# Designing a nanobody against FlbT

The target is the flagellar biosynthesis repressor FlbT from Rhodospirillales.

Target sequence: MALKIKLKPHEKAIINGAVIQNGPRATEFIVKNFAQILREPEVMQQEDATTPAKRTYFAAQLMLLDPDNAEAYKARFQSLLDDLAQALTNKEMLGKLTAAAGAVAQDNYYQALRQIRDVIDYEQVLLEHPPVDADRTPPPGEAD

Starting nanobody, numbered sequentially along the chain: AVQLQASGGGFVQPGGSLRLSCAASGFTFSGNTMNWFRQAPGKEREFVSEIDPDGGETYYADSVKGRFTISRDNSKNTVYLQMNSLRAEDTATYYCAKDRAIGPNIPLTYYWGQGTQVTVSS

This is the structural model for those sequences.
Amino acid sequence: MALKIKLKPHEKAIINGAVIQNGPRATEFIVKNFAQILREPEVMQQEDATTPAKRTYFAAQLMLLDPDNAEAYKARFQSLLDDLAQALTNKEMLGKLTAAAGAVAQDNYYQALRQIRDVIDYEQVLLEHPPVDADRTPPPGEAD
Amino acid sequence: AVQLQASGGGFVQPGGSLRLSCAASGFTFSGNTMNWFRQAPGKEREFVSEIDPDGGETYYADSVKGRFTISRDNSKNTVYLQMNSLRAEDTATYYCAKDRAIGPNIPLTYYWGQGTQVTVSS
Repeated sequence: MALKIKLKPHEKAIINGAVIQNGPRATEFIVKNFAQILREPEVMQQEDATTPAKRTYFAAQLMLLDPDNAEAYKARFQSLLDDLAQALTNKEMLGKLTAAAGAVAQDNYYQALRQIRDVIDYEQVLLEHPPVDADRTPPPGEAD
Repeated sequence: AVQLQASGGGFVQPGGSLRLSCAASGFTFSGNTMNWFRQAPGKEREFVSEIDPDGGETYYADSVKGRFTISRDNSKNTVYLQMNSLRAEDTATYYCAKDRAIGPNIPLTYYWGQGTQVTVSS
């Protein structure tokens, strides 16, 4: 399976634990077999991991970034995933958490991050539009 | 806390020059690579220039090479961008940045300063 990677000038990525940095021009290359890849815009900082789904993402991200310590990170990831799964009732999102756990079991950390990204997006919708009164339109100015 | 304060922007005619400065605090400046980025309205932020901690190596985007010069003064915790032969396409907010580690010392992202506006117009 081939994956096309586009990097802006100077943009960074990690490939199988090595940080690479693009040169002065935009570049494009094909990754022709499996690799653990994360581009700079997909990186979550620890201080931004402020919700259950984001903390789960950050734990999975550490396995991709630092595979030599992956066993310790897997234990933390599983604990956070279990807590998150107990807090969710949406079956589609629970299915994404199951898929993320399966991906981690196969050392496919990038795929786990993709699944958890969808749960983060769902979590953000819940924070903006609480389900307690689904028939009621929120008042104007509630966006803060 | 890491703080990066860029200054020296302004209005200038095509062909003119400006010198940007970025005052840094909250980290060991002399041990860090420093960068300039810019962002024009409606466009993604783009790399402009980089300088190694001791000033020994410098790097430039092709669009500015030969016109811009990055430098640093480690005694003043300041990085500079001398911009010559300015063009309308150089109009942007300019940001200084330093490497930001994630996880165990993995320098994958940046701390960003506040920007300074450069406008090149006749």

All structures and effects on binding described here come from computational prediction, not from laboratory measurement.

## The CDR3 loop and its neighbors

Round 1. The starting nanobody is the first reference, and its CDR3 residue Leu108 rests against target Lys12, Ala13 and Val43. What does p.Leu108Arg do?

Prediction: The mutation is expected to reduce affinity and is dropped. The variant cannot be placed reliably, but arginine plausibly suits neither the nonpolar surface nor the positive charge of target Lys12.

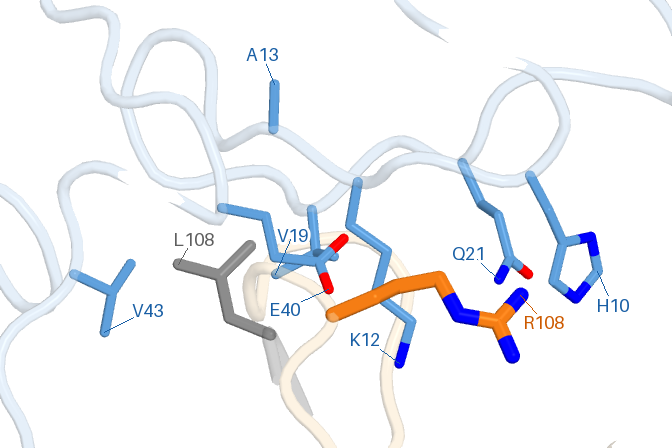
The p.Leu108Arg variant is overlaid on the reference pose, with the old side chain gray, the new one orange and target residues, including Lys12, Ala13 and Val43, blue. Throughout, dashed lines are the polar contacts of just the one model drawn; a bond that most other predictions lack is treated as absent in the text.

Round 2. Binder Arg100 touches target Gln45 and forms a salt bridge with Glu47, while binder Tyr110 lies against target Lys12 and Glu40 and hydrogen-bonds to Gln21. How does p.Arg100Tyr + p.Tyr110Phe fare?

Prediction: It ranks worse, and the reference stays. Its contacts are uncertain; losing either the arginine's charge or the tyrosine's hydroxyl could be responsible.

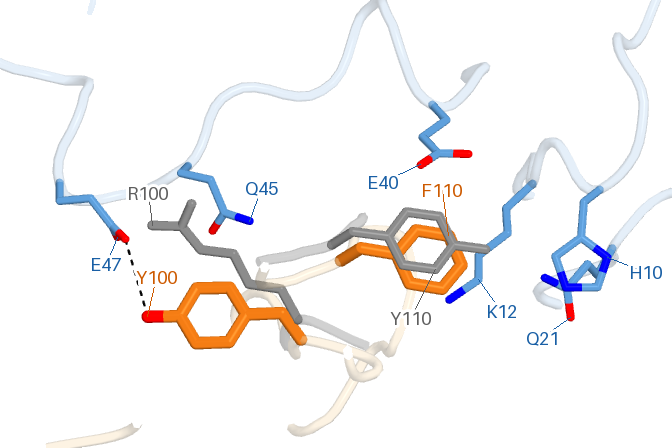
The mutations p.Arg100Tyr + p.Tyr110Phe appear with target Gln21, Glu40 and Glu47.

Round 3. Binder Gly103 only grazes target Leu62. What if it changes along with Tyr110, in p.Gly103Asn + p.Tyr110Ala?

Prediction: The pair is disfavored by the calculation and set aside. No dependable structure emerges, though alanine is probably too short to replace the tyrosine's contacts. The asparagine's share is unknown.

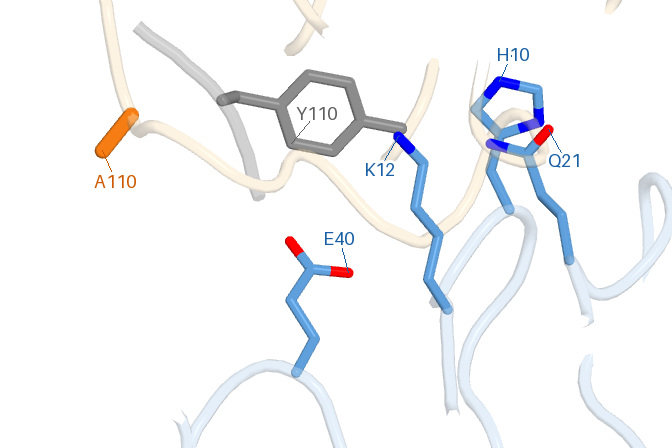
The p.Tyr110Ala mutation is overlaid on the reference pose near target Lys12, Gln21 and Glu40.

Round 4. Can a small, uncharged residue take over from binder Leu108 against target Lys12, Ala13 and Val43, as in p.Leu108Thr?

Prediction: Threonine is predicted to impair binding, so leucine stays. The geometry is unresolved, but a shorter, more polar side chain would likely cover this patch less well.

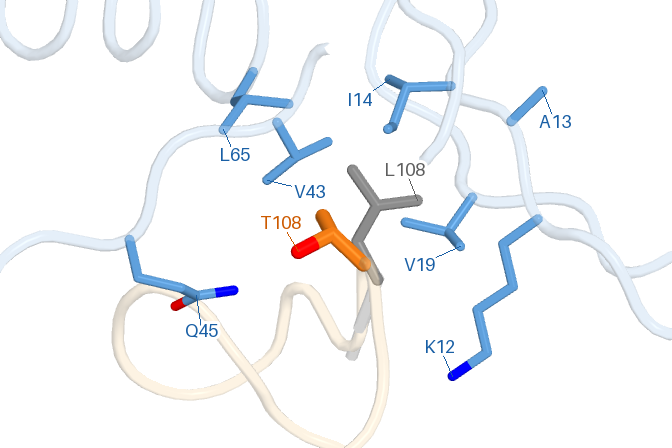
The p.Leu108Thr mutation is shown with target Lys12, Ala13 and Val43.

Round 5. Binder Pro104 touches target Asp66. What happens when it is replaced together with Leu108, in p.Pro104Leu + p.Leu108Ile?

Prediction: The variant ranks about the same, and the reference is kept. Isoleucine may preserve enough of leucine's nonpolar bulk, although the pose is uncertain and the mutations could offset each other.

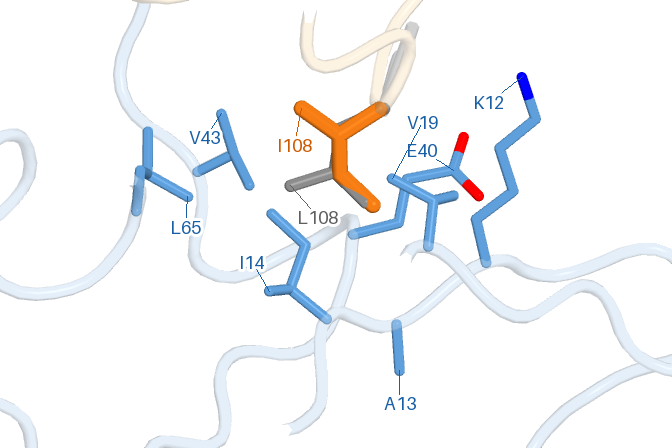
The p.Leu108Ile mutation sits among target Ala13, Ile14 and Val43.

Round 6. Binder Ile102 contacts target Val43, Gln45 and Leu65, sharing Val43 with binder Leu108. What follows from p.Ile102Thr + p.Leu108Glu?

Prediction: The combination is computed to be unfavorable and is discarded. It yields no trustworthy pose, but polar groups would presumably pay a price for shedding water against this largely hydrophobic surface.

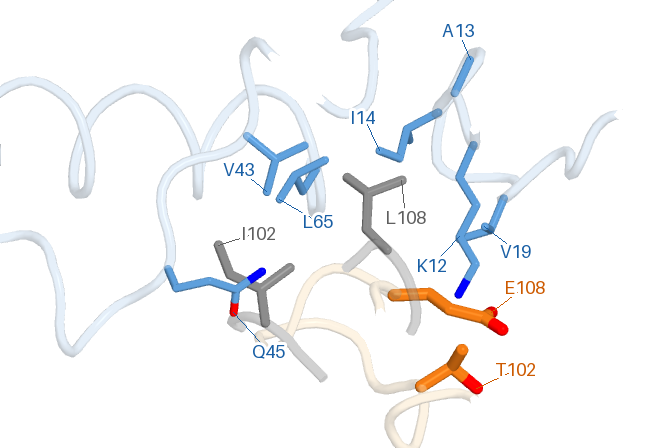
The mutations p.Ile102Thr + p.Leu108Glu appear with target Val43, Gln45 and Leu65.

## Around target His10, Lys12 and Glu40

Round 7. In CDR2, binder Glu50 leans on target His10 and hydrogen-bonds to it. What does p.Glu50Leu + p.Pro104Met do, given that it also replaces the proline beside target Asp66?

Prediction: It is expected to reduce affinity and is not kept. Leucine cannot make the glutamate's hydrogen bond, a possible cause, but the placement is unreliable and methionine may also matter.

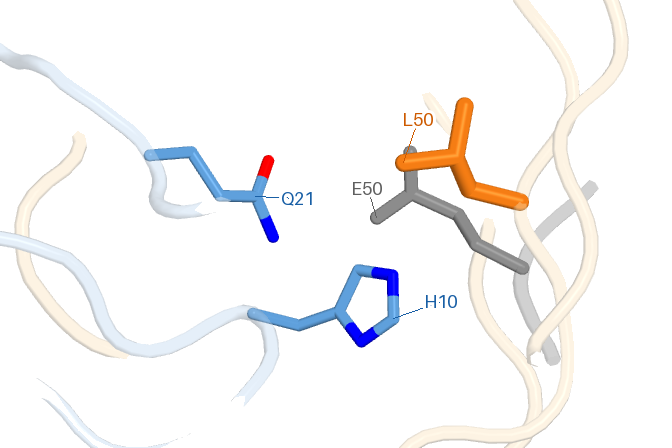
The p.Glu50Leu mutation is drawn beside target His10 and Gln21.

Round 8. Binder Arg100 still pairs with target Glu47, and binder Tyr110 still meets target Lys12, Gln21 and Glu40. How does p.Arg100Ala + p.Tyr110Arg compare?

Prediction: It ranks far better and becomes the reference. Binder Ala100 makes no lasting contact, whereas Arg110 forms a salt bridge with target Glu40 and hydrogen-bonds to the His10 backbone, despite the like charge of Lys12 nearby. Binder Glu50 gains a hydrogen bond to target Gln21, and binder Pro107 now touches target Val19. Together, these gains appear to outweigh the lost contacts.

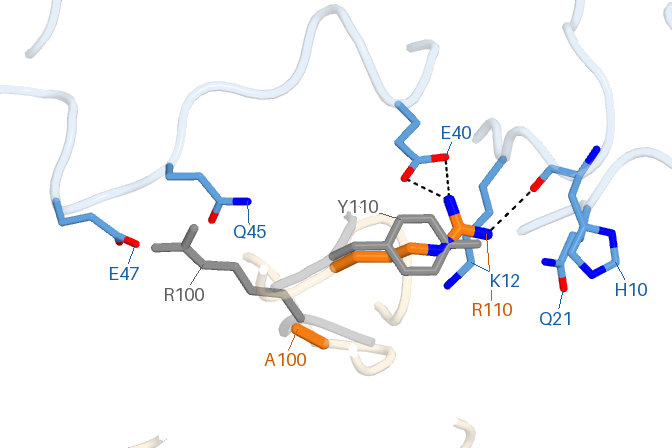
The mutations p.Arg100Ala + p.Tyr110Arg appear with target His10, Lys12, Glu40 and Glu47.

Round 9. With binder Arg110 linking target Glu40 and the His10 backbone, what is the effect of p.Arg110Ser?

Prediction: It is predicted to impair binding severely, so arginine remains. The new contacts cannot be established, but serine's lack of reach and charge is a likely explanation.

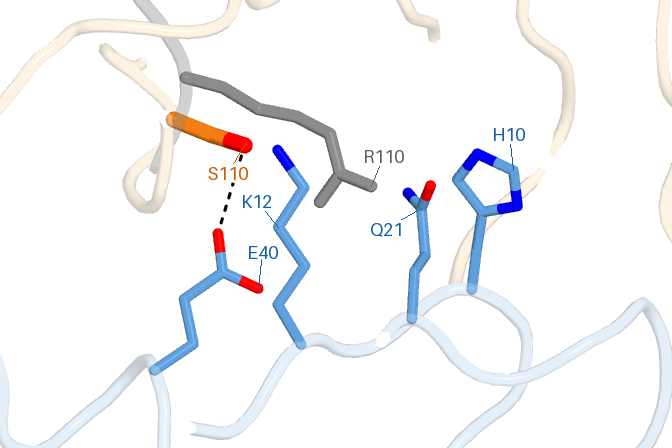
The p.Arg110Ser mutation is shown with target His10, Lys12 and Glu40.

Round 10. Binder Asp99 forms a salt bridge with target Lys12, and binder Gly103 hardly reaches target Leu62. What comes of enlarging both with p.Asp99Glu + p.Gly103Leu?

Prediction: The pair is expected to enhance affinity and is carried forward. Binder Glu99 keeps the salt bridge and now also lies against target Lys12, while binder Leu103 covers target Leu62 and Leu65 on a helix. Binder Thr109 and Arg110 add packing against target Gln45 and Glu40, respectively. A snugger fit probably helps, though neither mutation can be credited alone.

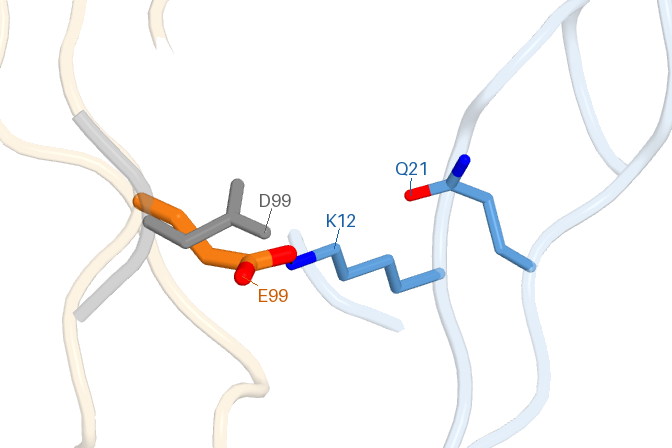
The p.Asp99Glu mutation is drawn with target Lys12 and Gln21.

Round 11. Binder Arg110 now both rests on and pairs with target Glu40, while still bonding to the His10 backbone. How does the original residue fare here, through p.Arg110Tyr?

Prediction: The reversal is disfavored by the calculation, and the reference holds. Tyrosine touches target Glu40 but makes neither polar link. Packing also disappears between binder Glu50, Glu99 and Ile102 and target His10, Lys12 and Val43, respectively. This isolates a preference for arginine, whose polar links may help seat the surrounding interface.

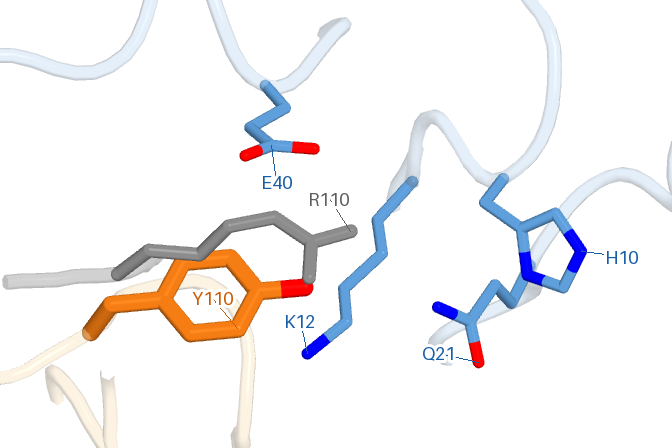
The p.Arg110Tyr mutation appears beside target His10, Lys12 and Glu40.

## From target Val43 and Glu47 back to His10

Round 12. Binder Leu103 covers target Leu62 and Leu65, and binder Leu108 nestles among target Lys12, Ala13, Ile14, Glu40 and Val43. What does p.Leu103Met + p.Leu108Tyr bring?

Prediction: It is computed to be strongly unfavorable and is rejected. Methionine extends to target Asp66, tyrosine reaches target Val19 and hydrogen-bonds to the Lys12 and Glu40 backbones, and binder Asp62 meets target Arg25. However, binder Pro107 loses its backbone hydrogen bond to target Lys12, and binder Glu99 and Ile102 lose packing against target Lys12 and Val43. The added bulk may displace the loop, so new contacts need not mean a better fit.

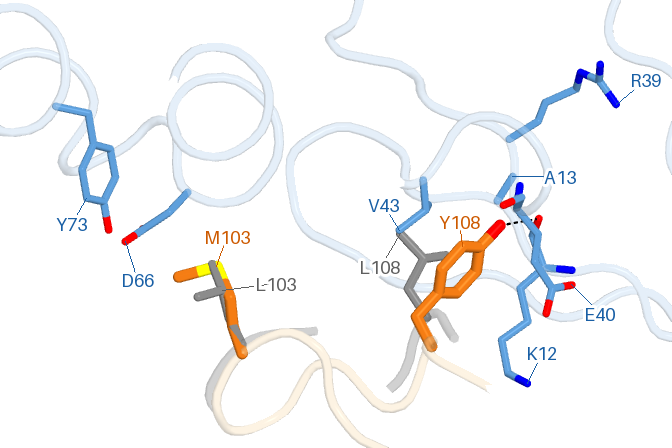
The mutations p.Leu103Met + p.Leu108Tyr appear with target Lys12, Glu40, Val43 and Asp66.

Round 13. Binder Ala100 has no stable partner on the target. What changes with p.Ala100Arg?

Prediction: The mutation is predicted to improve binding and joins the reference. Arginine again touches target Gln45 and pairs with Glu47, although binder Thr109 loses its packing against target Gln45. The restored salt bridge is the likely benefit, suggesting that round 8 advanced in spite of the alanine.

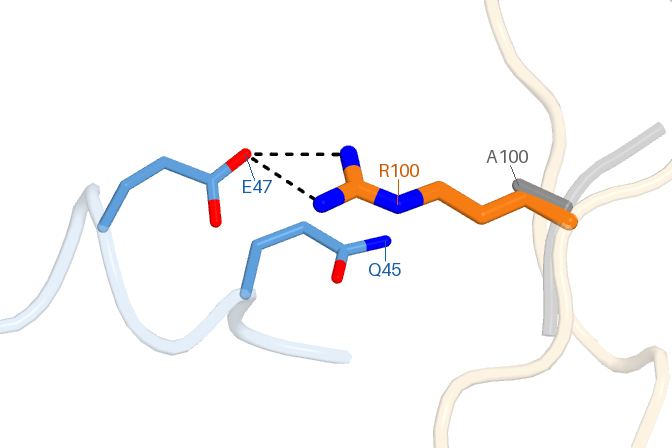
The p.Ala100Arg mutation is shown with target Gln45 and Glu47.

Round 14. How does an aromatic ring compare with binder Arg100 against target Gln45 and Glu47, when p.Arg100Tyr is made alone?

Prediction: It ranks far worse, leaving the reference unchanged. No clear binding arrangement is found; tyrosine presumably adds rigid bulk without complementing the charge of target Glu47.

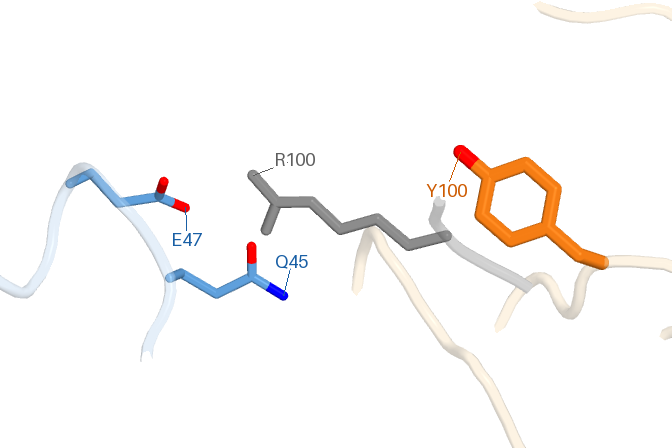
The p.Arg100Tyr variant is overlaid on the reference pose near target Gln45 and Glu47.

Round 15. Binder Tyr59 in CDR2 rests against target His10, while binder Arg110 engages that histidine's backbone and target Glu40. What results from p.Tyr59Phe + p.Arg110Gly?

Prediction: The pair is expected to reduce affinity sharply and is dropped. Its structure is uncertain. Losing the arginine would fit rounds 9 and 11, but a cost from phenylalanine cannot be excluded.

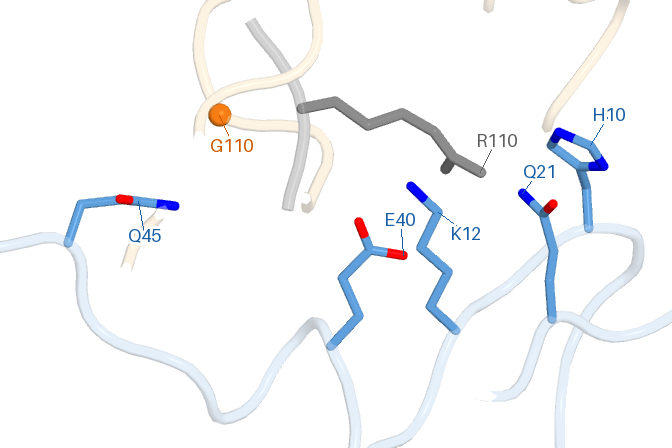
The p.Arg110Gly mutation is drawn with target His10, Lys12 and Glu40.

## The whole interface

The best design is the reference from round 13, which carries p.Asp99Glu + p.Gly103Leu + p.Tyr110Arg. It ranks far better than the starting nanobody, and its interface is predicted with confidence.

Final sequence: AVQLQASGGGFVQPGGSLRLSCAASGFTFSGNTMNWFRQAPGKEREFVSEIDPDGGETYYADSVKGRFTISRDNSKNTVYLQMNSLRAEDTATYYCAKERAILPNIPLTRYWGQGTQVTVSS

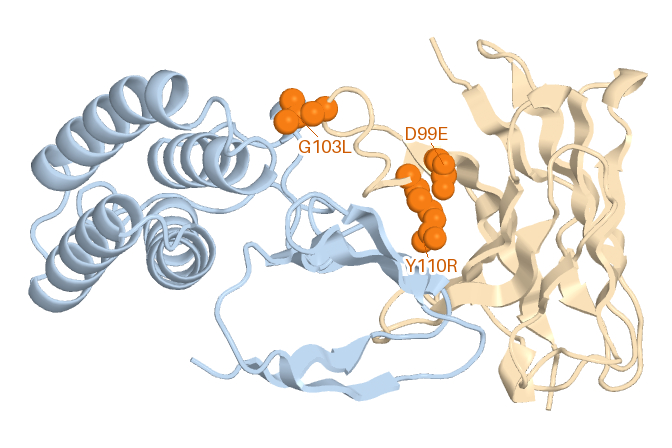
The final complex shows the target in pale blue, the binder in pale orange and the side chains of p.Asp99Glu + p.Gly103Leu + p.Tyr110Arg as orange spheres.

Against FlbT, the predictions favor a CDR3 that combines long charged side chains with aliphatic ones. The clearest preferences are binder Arg110 for target Glu40 and the His10 backbone, and binder Arg100 for target Glu47. Binder Glu99 and Leu103 are favored as a pair, meeting target Lys12 and the helical Leu62 and Leu65.

Binder position 108 appears to need a medium-sized aliphatic residue, working beside Ile102 over target Val43. The modelled interface also retains binder Glu50 and Tyr59 at target His10, and the backbone bond from binder Pro107 to target Lys12, though none is tested alone. The calculations argue against small or aromatic replacements for either arginine, against polar or charged residues at 108, and, less certainly, against a bulky ring there.